# Fitting a minibinder to a bacterial cupin

A lone tryptophan sits among the strands of this binding site on a bacterial cupin domain-containing protein. Its large ring offers both a hydrophobic face and a nitrogen that can donate a hydrogen bond. Facing it is a helical minibinder of 78 residues.

Target sequence: MSERDVFPDFIRALPMVDSPLASLRGWMLQTGQALAMFYEIPDGVDVPEHAHGAQWGVVLEGSIDFTIGGETRTYGRGDAYFVPDDVAHSAVIHPGYVGIDVFADADRYRPREED

Starting binder: MSENERKFEEFKREVERELERVLSLYKSEDLKEAVRLPIEKGLRGVEENIDEITPEQLDKVMEIIRAFLDLAEREARR

Modelled complex:
């Protein structure tokens, strides 16, 4: 497992996400209107069903089983997905997943705050 | 062609030019690939879903891609 194969150091220097999913490791690029998350999830994680503003994503390594509006599809390296606004979705993120999500809700996540 | 498609095609050309300019600032082929891959996959993902993306959502994705390129350029100048 090499962090140098996908995300460079300047991405890894971005604020890390404060996520209730302890296995979810990500770096945040926030703008005034949107949020990009750069994910590395070496151990995988199950994401419970939820809904929010629209979400667009790309798989860079590994795979994800994404259930969107009741339809399940596997997305692998190079595949993109789109979750429409307020559509219920859940995911099984497999070990070794690396990907990028863009959230229409700029406040979808907050960065970690530490002394 | 829709307004979203017209806007995206103009943006794609801009990003492709800016990407090559930013990559020219890097010496390492591994670092160039680390910058190129997210951009190329991101553009492809928008293109593949362009009919499902609202104009507001497209604007947000475009803003993120520009922010990523700006960050990559700042790092290359460090």
């Amino acid at each position: 497992m090499s962090e140098r194969d996908v995300f460079p150091d300047f991405i890894r220097a971005l604020p890390m996400v404060d996520s209730p999913l302890a296995s979810l490791r990500g770096w945040m690029l926030q703008t005034g209107q949107a949020l990009a998350m750069f994910y590395e999830i070496p151990d995988g994680v199950d994401v419970p069903e939820h809904a929010h503003g629209a979400q667009w994503g790309v798989v860079l390594e590994g795979s994800i089983d994404f259930t969107i509006g009741g339809e399940t599809r596997t997305y692998g390296r190079g595949d993109a997905y789109f979750v429409p606004d307020d559509v219920a979705h859940s995911a099984v993120i497999h070990p070794g997943y690396v990907g990028i999500d863009v959230f229409a809700d700029a406040d979808r996540y907050r960065p970690r705050e530490e002394d | 062609m829709s307004e979203n498609e017209r806007k995206f095609e103009e943006f794609k050309r801009e990003v492709e030019r800016e990407l090559e300019r930013v990559l020219s600032l890097y010496k390492s082929e591994d670092l160039k690939e680390a910058v190129r891959l997210p951009i190329e996959k991101g553009l492809r993902g928008v293109e593949e879903n362009i009919d499902e993306i609202t104009p507001e959502q497209l604007d947000k994705v475009m803003e993120i891609i520009r922010a990523f390129l700006d960050l990559a350029e700042r790092e290359a100048r460090r």

At the start, the binder's second helix runs past that tryptophan, target W56, while its third helix reaches from target A104 to target F10. Each candidate below changes the best design so far, called the reference, and is compared with it. All structures and outcomes here are computed predictions, and none has been tested experimentally.

## 1. Candidate E63L/I64E

Q: What happens when a charge and a hydrophobic side chain trade places on the third helix?

A: E63L/I64E is predicted to bind much worse. In the reference, binder E63 hydrogen-bonds to target T31, and I64 nestles against target A34, L35, A36 and V102. The candidate has no reliable modelled position, but putting a charge in that hydrophobic patch is a likely cost.

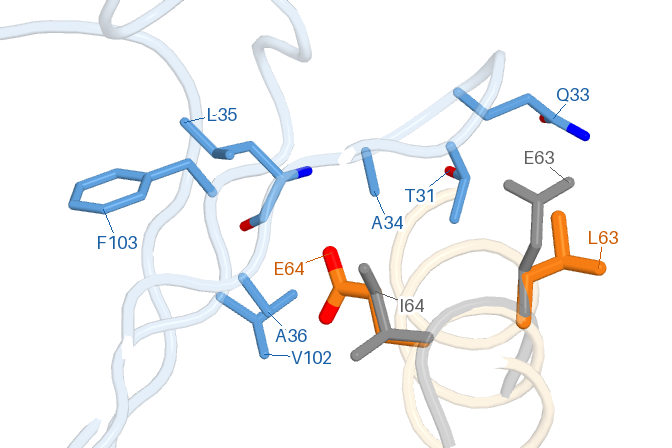
E63L/I64E overlaid on the reference pose near target T31, A36 and V102, with old side chains gray, new ones orange and target residues blue. Only one of the repeated predictions is pictured each time, with dashes for its possible hydrogen bonds; the discussion ignores those that don't recur across predictions.

## 2. Candidate A67D/L71F

Q: How do an acid and an aromatic ring fare farther along this helix?

A: The modelled interface deteriorates sharply with A67D/L71F. Binder A67 originally touches target L29, and L71 meets target F10 and L14. The new contacts cannot be read with confidence, though aspartate seems a poor partner for a leucine.

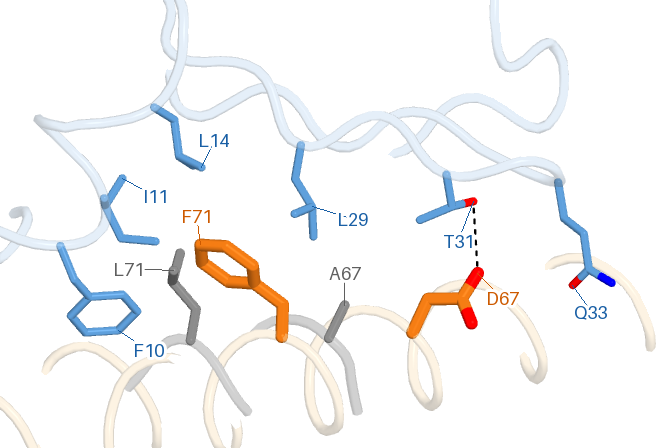
A67D/L71F beside target F10, L14 and L29.

## 3. Candidate G42L/I64Y

Q: What does added bulk on both the second and third helices do?

A: G42L/I64Y is expected to be a far weaker binder, and it has no dependable pose. Binder G42 only grazes target W56 and V58, whereas I64 is already fitted against target A36 and V102. Tyrosine may be too large there, although the leucine could also contribute.

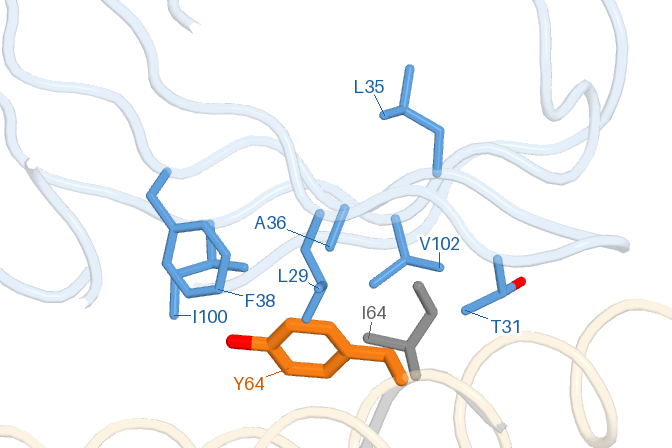
I64Y overlaid on the reference pose, with target A36, F38 and V102.

## 4. Candidate I53E/F68L

Q: What follows from a charge in the binder's loop and a smaller side chain on its third helix?

A: Predicted binding is much worse for I53E/F68L. The reference rests I53 on target F82, and F68 on target F10, I11 and F38. The candidate's placement is uncertain, but either change could plausibly remove hydrophobic packing.

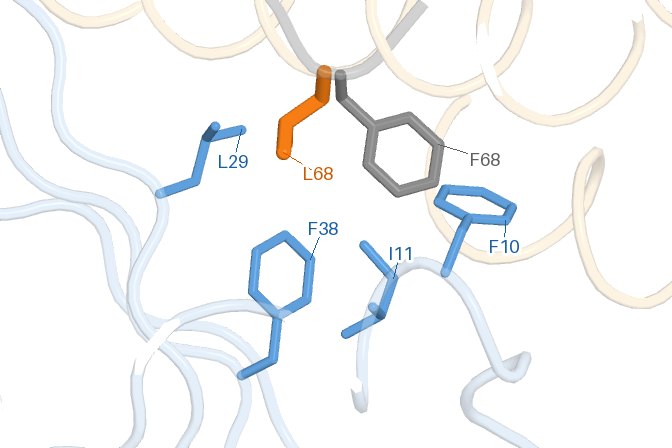
F68L overlaid on the reference pose, near target F10, I11 and F38.

## 5. Candidate F68L/E75F

Q: Can the phenylalanine move toward the end of the third helix?

A: F68L/E75F is predicted to bind worse. Binder F68 and E75 both contact target F10 in the reference. No trustworthy pose emerges, so it is only an inference that a ring at 75 cannot replace one that also reaches target I11 and F38.

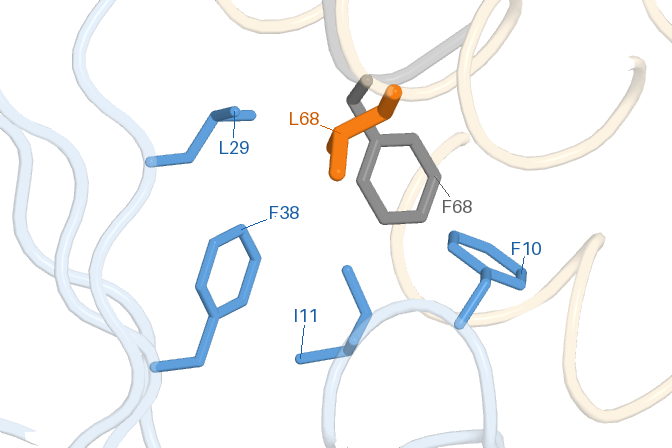
F68L with target F10, I11, L29 and F38.

## 6. Candidate K60R/A67P

Q: How does the third helix respond to arginine and proline?

A: K60R/A67P gives a poorer modelled interface, with no settled placement. In the reference, binder K60 hydrogen-bonds to the backbone of target A104, and A67 touches target L29. Arginine preserves the charge but alters the shape, while proline may distort the helix.

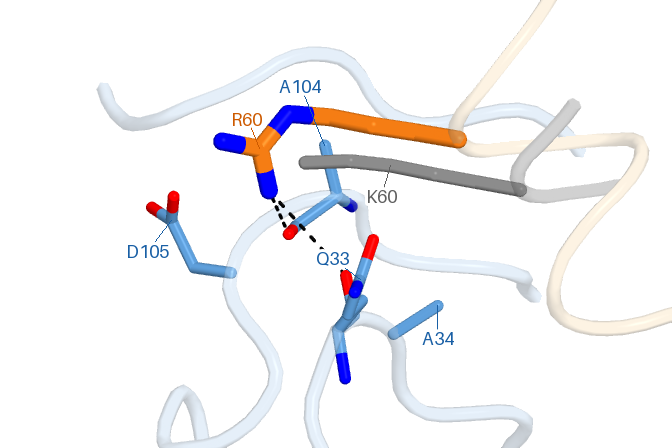
K60R near target Q33, A34 and A104.

## 7. Candidate G45L/I64F

Q: What about larger hydrophobic residues at binder positions 45 and 64?

A: G45L/I64F is expected to bind far more weakly. Binder G45, on the second helix, lightly brushes target W56 and A80, while I64 lies against target A36 and V102. Either replacement could crowd the target's strands, but the pose is too uncertain to tell.

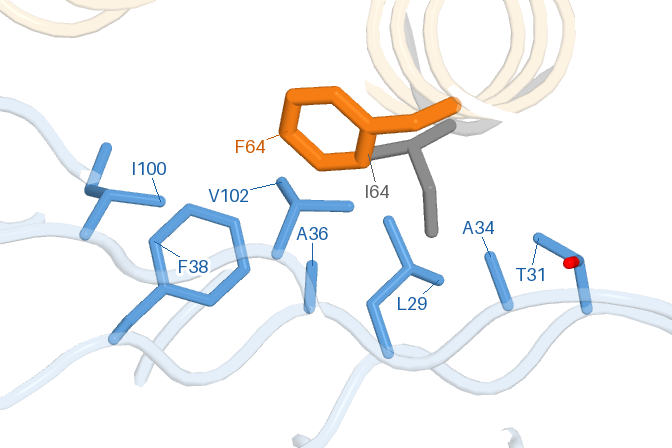
I64F among target A34, A36, F38 and V102.

## 8. Candidate P38F/K60T

Q: What comes of replacing the second helix's proline and shortening residue 60?

A: The prediction for P38F/K60T is weaker binding, so the starting design remains the reference. There, binder P38 touches target I100, and K60 stretches along target Q33, A34 and A104. Threonine may lack that reach, though there is no reliable pose to confirm it.

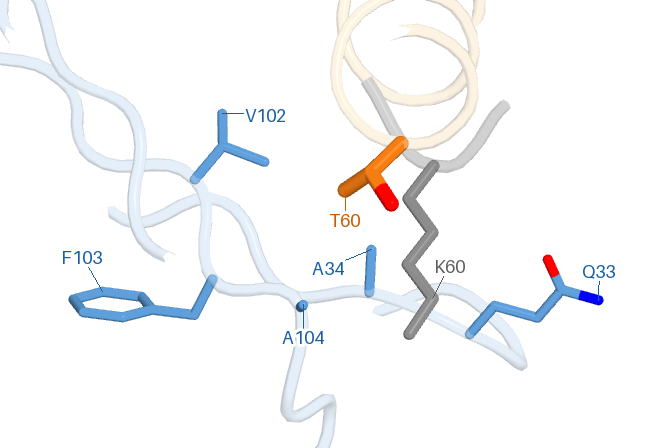
K60T beside target Q33, A34 and A104.

## 9. Candidate K41L/I53M

Q: How do leucine on the second helix and methionine in the loop perform?

A: K41L/I53M is predicted to bind much better and becomes the reference. Binder K41 lies against target V58, L60 and G78, and leucine keeps the V58 and G78 contacts without bringing a charge. Binder M53 retains isoleucine's contact with target F82 and also reaches W56.

Elsewhere, binder Q57 and V61 now meet target W56, and binder R44 hydrogen-bonds to the backbone of target G78. Removing a charge from a nonpolar patch and covering the tryptophan may both help, but their effects cannot be separated.

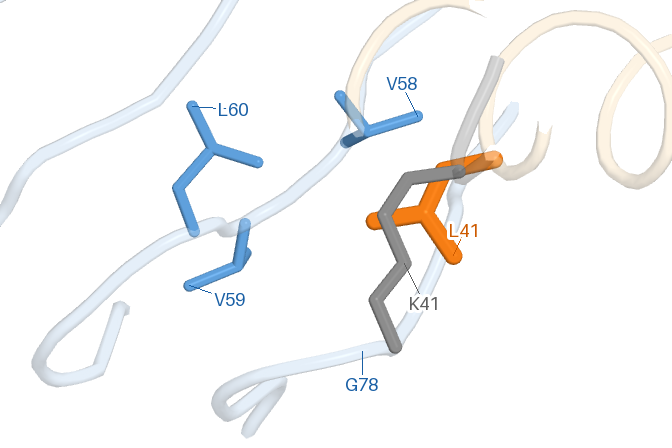
K41L with target V58, L60 and G78.

## 10. Candidate K60W/A67E

Q: Do tryptophan and glutamate suit the third helix?

A: With K60W/A67E, the modelled interface deteriorates greatly. Binder W60 touches target A34 and A104 but lacks lysine's hydrogen bond to the A104 backbone. Binder E67 keeps alanine's contact with target L29, placing an acid against a hydrophobic residue. Both are plausible penalties.

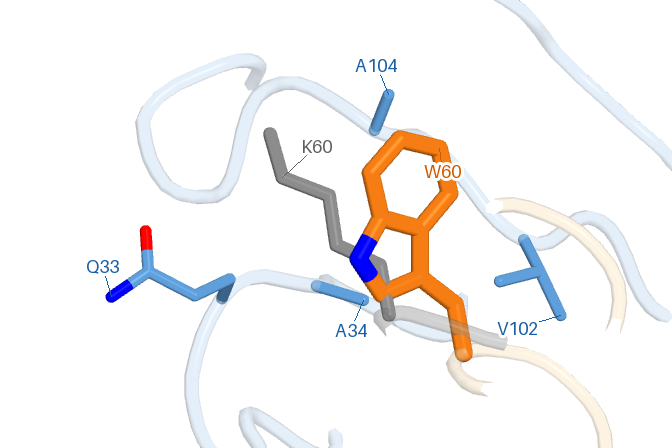
K60W near target Q33, A34 and A104.

## 11. Candidate P38I/Q57E

Q: What is the effect of isoleucine on the second helix and an acid early in the third?

A: P38I/Q57E is expected to be a stronger binder, and both changes carry forward. Binder I38 touches target I100 just as proline does, while E57 keeps glutamine's contact with target A54 but leaves W56. Binder L31 and F68 pick up contacts with target F10. Removing proline may steady the helix, since the contacts at the changed positions offer little explanation.

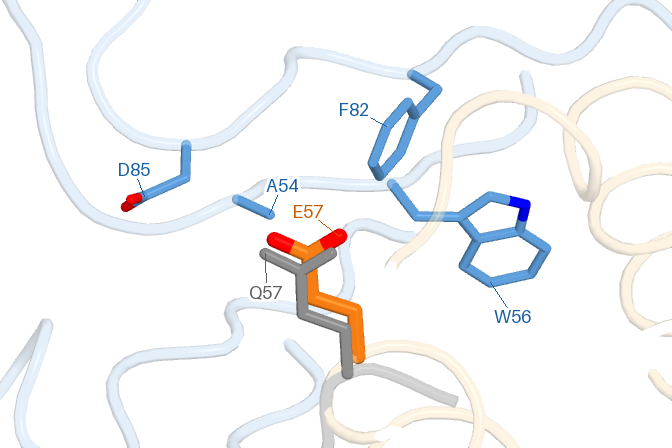
Q57E beside target A54, W56 and F82.

## 12. Candidate K60R/L71M

Q: Do two conservative changes on the third helix matter?

A: K60R/L71M is predicted to bind worse. Binder R60 keeps the backbone hydrogen bond to target A104 and adds one to Q33, and M71 reaches target L29 as well as F10 and L14. However, binder L31 loses target F10 and binder L37 loses target L60. Those distant losses may outweigh the local gains.

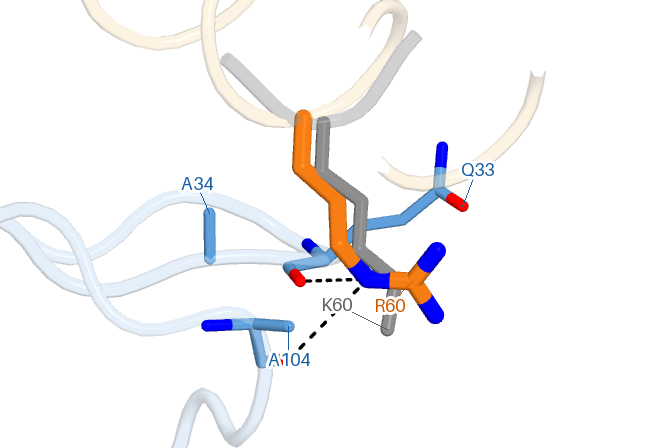
K60R with target Q33, A34 and A104.

## 13. Candidate G42I/R66E

Q: What happens when a second-helix glycine becomes isoleucine and a third-helix charge is reversed?

A: The modelled interface improves, making G42I/R66E the new reference. Where glycine has no stable contact, binder I42 meets target W56 and I100. Binder N49 gains a hydrogen bond to target W56, although some packing is lost, including binder I38 against target I100.

Position 66 has no steady partner on the target before or after. Filling space at 42 is therefore the more visible explanation, but the charge reversal could contribute too.

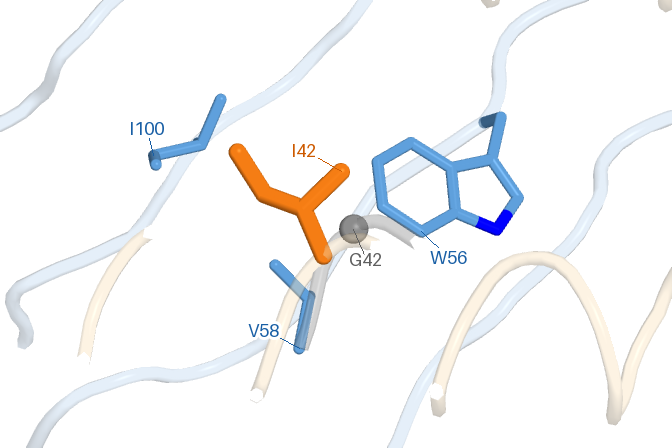
G42I next to target W56, V58 and I100.

## 14. Candidate R44Y/E75Y

Q: How does the binder fare with a new tyrosine on each interface helix?

A: R44Y/E75Y is expected to be a weaker binder. Like arginine, binder Y44 only skims the area of target G78, while Y75 keeps target F10 and adds D9. Binder N49 loses its hold on target W56 and A80, which may cost more than the rings provide.

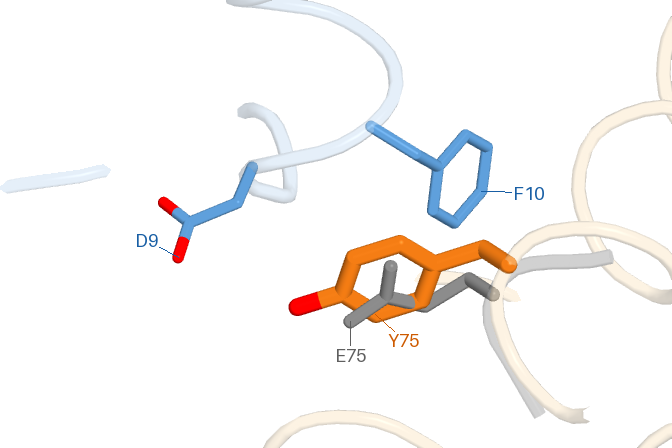
E75Y beside target D9 and F10.

## 15. Candidate E57D/K60E

Q: What do a shorter acid and a reversed charge do early in the third helix?

A: Predicted binding worsens with E57D/K60E. Binder residue 57 shifts from target A54 to F82, and E60 gives up lysine's hydrogen bond to the target A104 backbone, which glutamate cannot donate. The reference's hydrogen bond from the binder G45 backbone to target W56 also disappears. Either lost bond could matter.

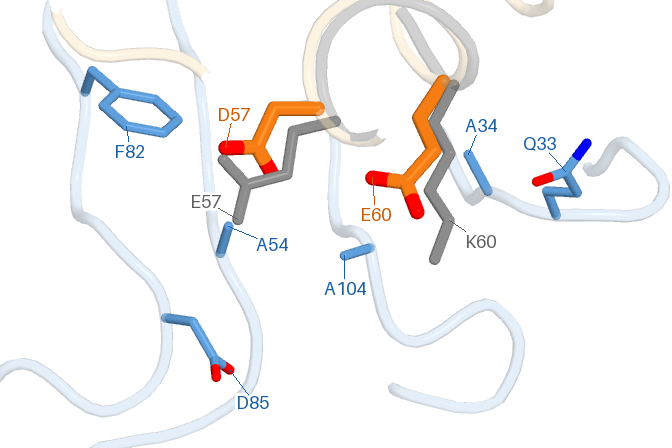
E57D/K60E with target A54, F82 and A104.

## 16. Candidate G45A/E63K

Q: What results from an extra methyl group on the second helix and a lysine on the third?

A: G45A/E63K is predicted to bind far worse. Binder A45 only brushes target W56, without glycine's backbone hydrogen bond, and binder N49 loses that ring too. Binder K63 still touches target Q33 but lacks glutamate's hydrogen bonds to target T31 and the Q33 backbone. Even a methyl may crowd the tryptophan, though either change could be responsible.

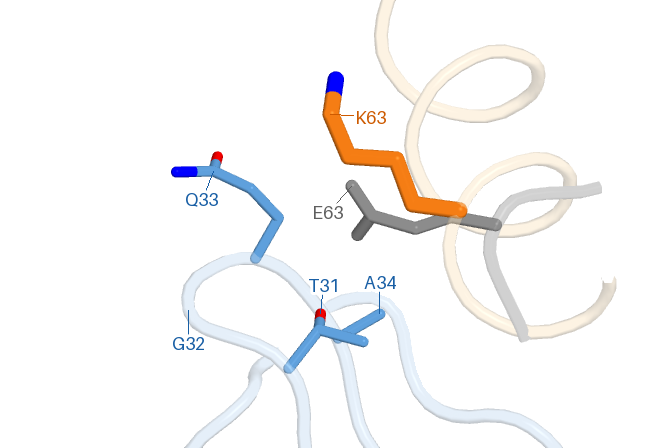
E63K near target T31, G32 and Q33.

## 17. Candidate L41Y/E48V

Q: How do tyrosine and valine behave on the second helix?

A: L41Y/E48V leaves the modelled interface worse. Binder L41 touches target L60 in the current reference, whereas Y41 spreads over target V58, V59, L60 and G78. Binder V48 sits more firmly on target A80 than glutamate does. Yet binder I42, G45 and V46 all lose contacts with target W56, suggesting that the new packing draws the helix off the tryptophan.

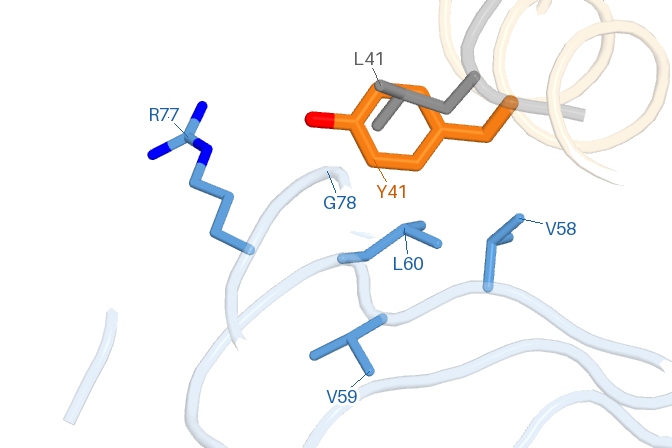
L41Y beside target V58, V59, L60 and G78.

## 18. Candidate N49Y/A72P

Q: What about a ring late in the second helix and a proline late in the third?

A: A much weaker binder is expected from N49Y/A72P. Binder Y49 keeps target A80, Y81 and F82 and hydrogen-bonds to the A80 backbone, but gives up asparagine's bond and packing with target W56. Binder P72 touches target F10 as alanine does, though it may disrupt its own helix.

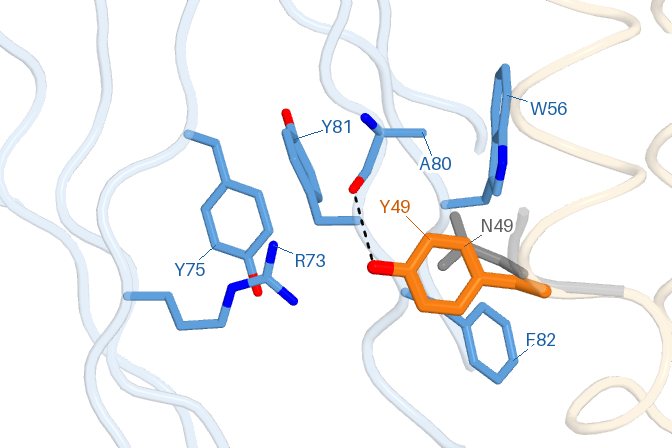
N49Y among target W56, A80, Y81 and F82.

## 19. Candidate E63D/L71F

Q: What follows when the third helix takes a shorter acid and a larger hydrophobic residue?

A: E63D/L71F is predicted to bind worse. Binder D63 keeps the hydrogen bond to target T31 but loses the one to the Q33 backbone, while F71 adds target I11 to F10 and L14. Binder G45 and N49 both lose their hydrogen bonds to target W56, perhaps through a small shift of the whole binder.

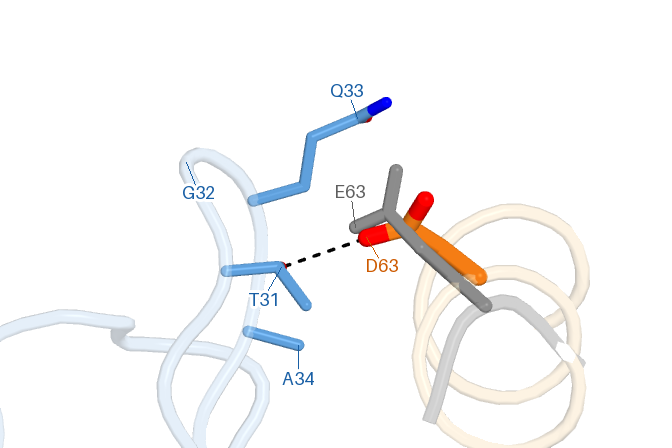
E63D with target T31, G32 and Q33.

## The final design

The best design overall is candidate 13, which combines K41L/I53M, P38I/Q57E and G42I/R66E. It is predicted to bind much better than the start, and its interface is modelled with confidence.

Final binder: MSENERKFEEFKREVERELERVLSLYKSEDLKEAVRLIIELILRGVEENIDEMTPEELDKVMEIIEAFLDLAEREARR

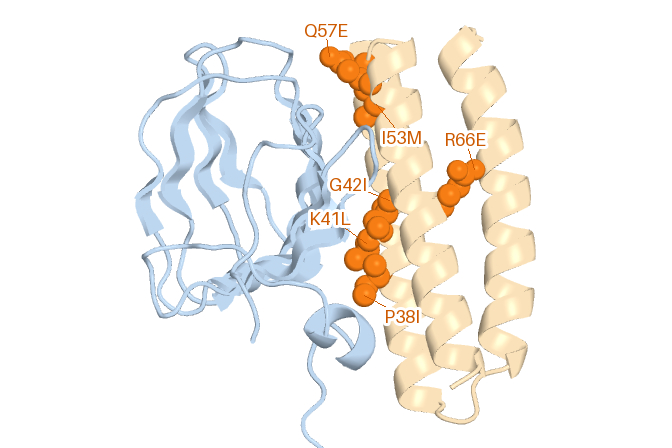
The whole final complex, with the target pale blue, the binder pale orange and side chains that differ from the start as orange spheres.

## What this target wants from a binder

The predictions favor surrounding target W56 with hydrophobic packing and hydrogen bonds. Binder I42, V46 and M53 supply nonpolar side chains, N49 supplies a compact polar one, and G45 lets the backbone approach. Nearby, the favored design has leucine in place of lysine at binder position 41 and isoleucine in place of proline at 38.

Along the third helix, the predictions mostly favor the original contact residues. Binder K60 reaches the target A104 backbone, and E63 bonds to target T31 and Q33. The branched, aliphatic binder I64 fits against target A36 and V102, and the small A67 faces target L29. Aromatic F68 and aliphatic L71 on the binder cover the patch around target F10.

Because every change comes in a pair, these preferences are inferences. They argue against charges facing hydrophobic patches, aromatic rings at binder position 64, and prolines in the third helix. Above all, extra local contacts tend not to improve predicted binding when they come at the expense of the hydrogen bonds to target W56.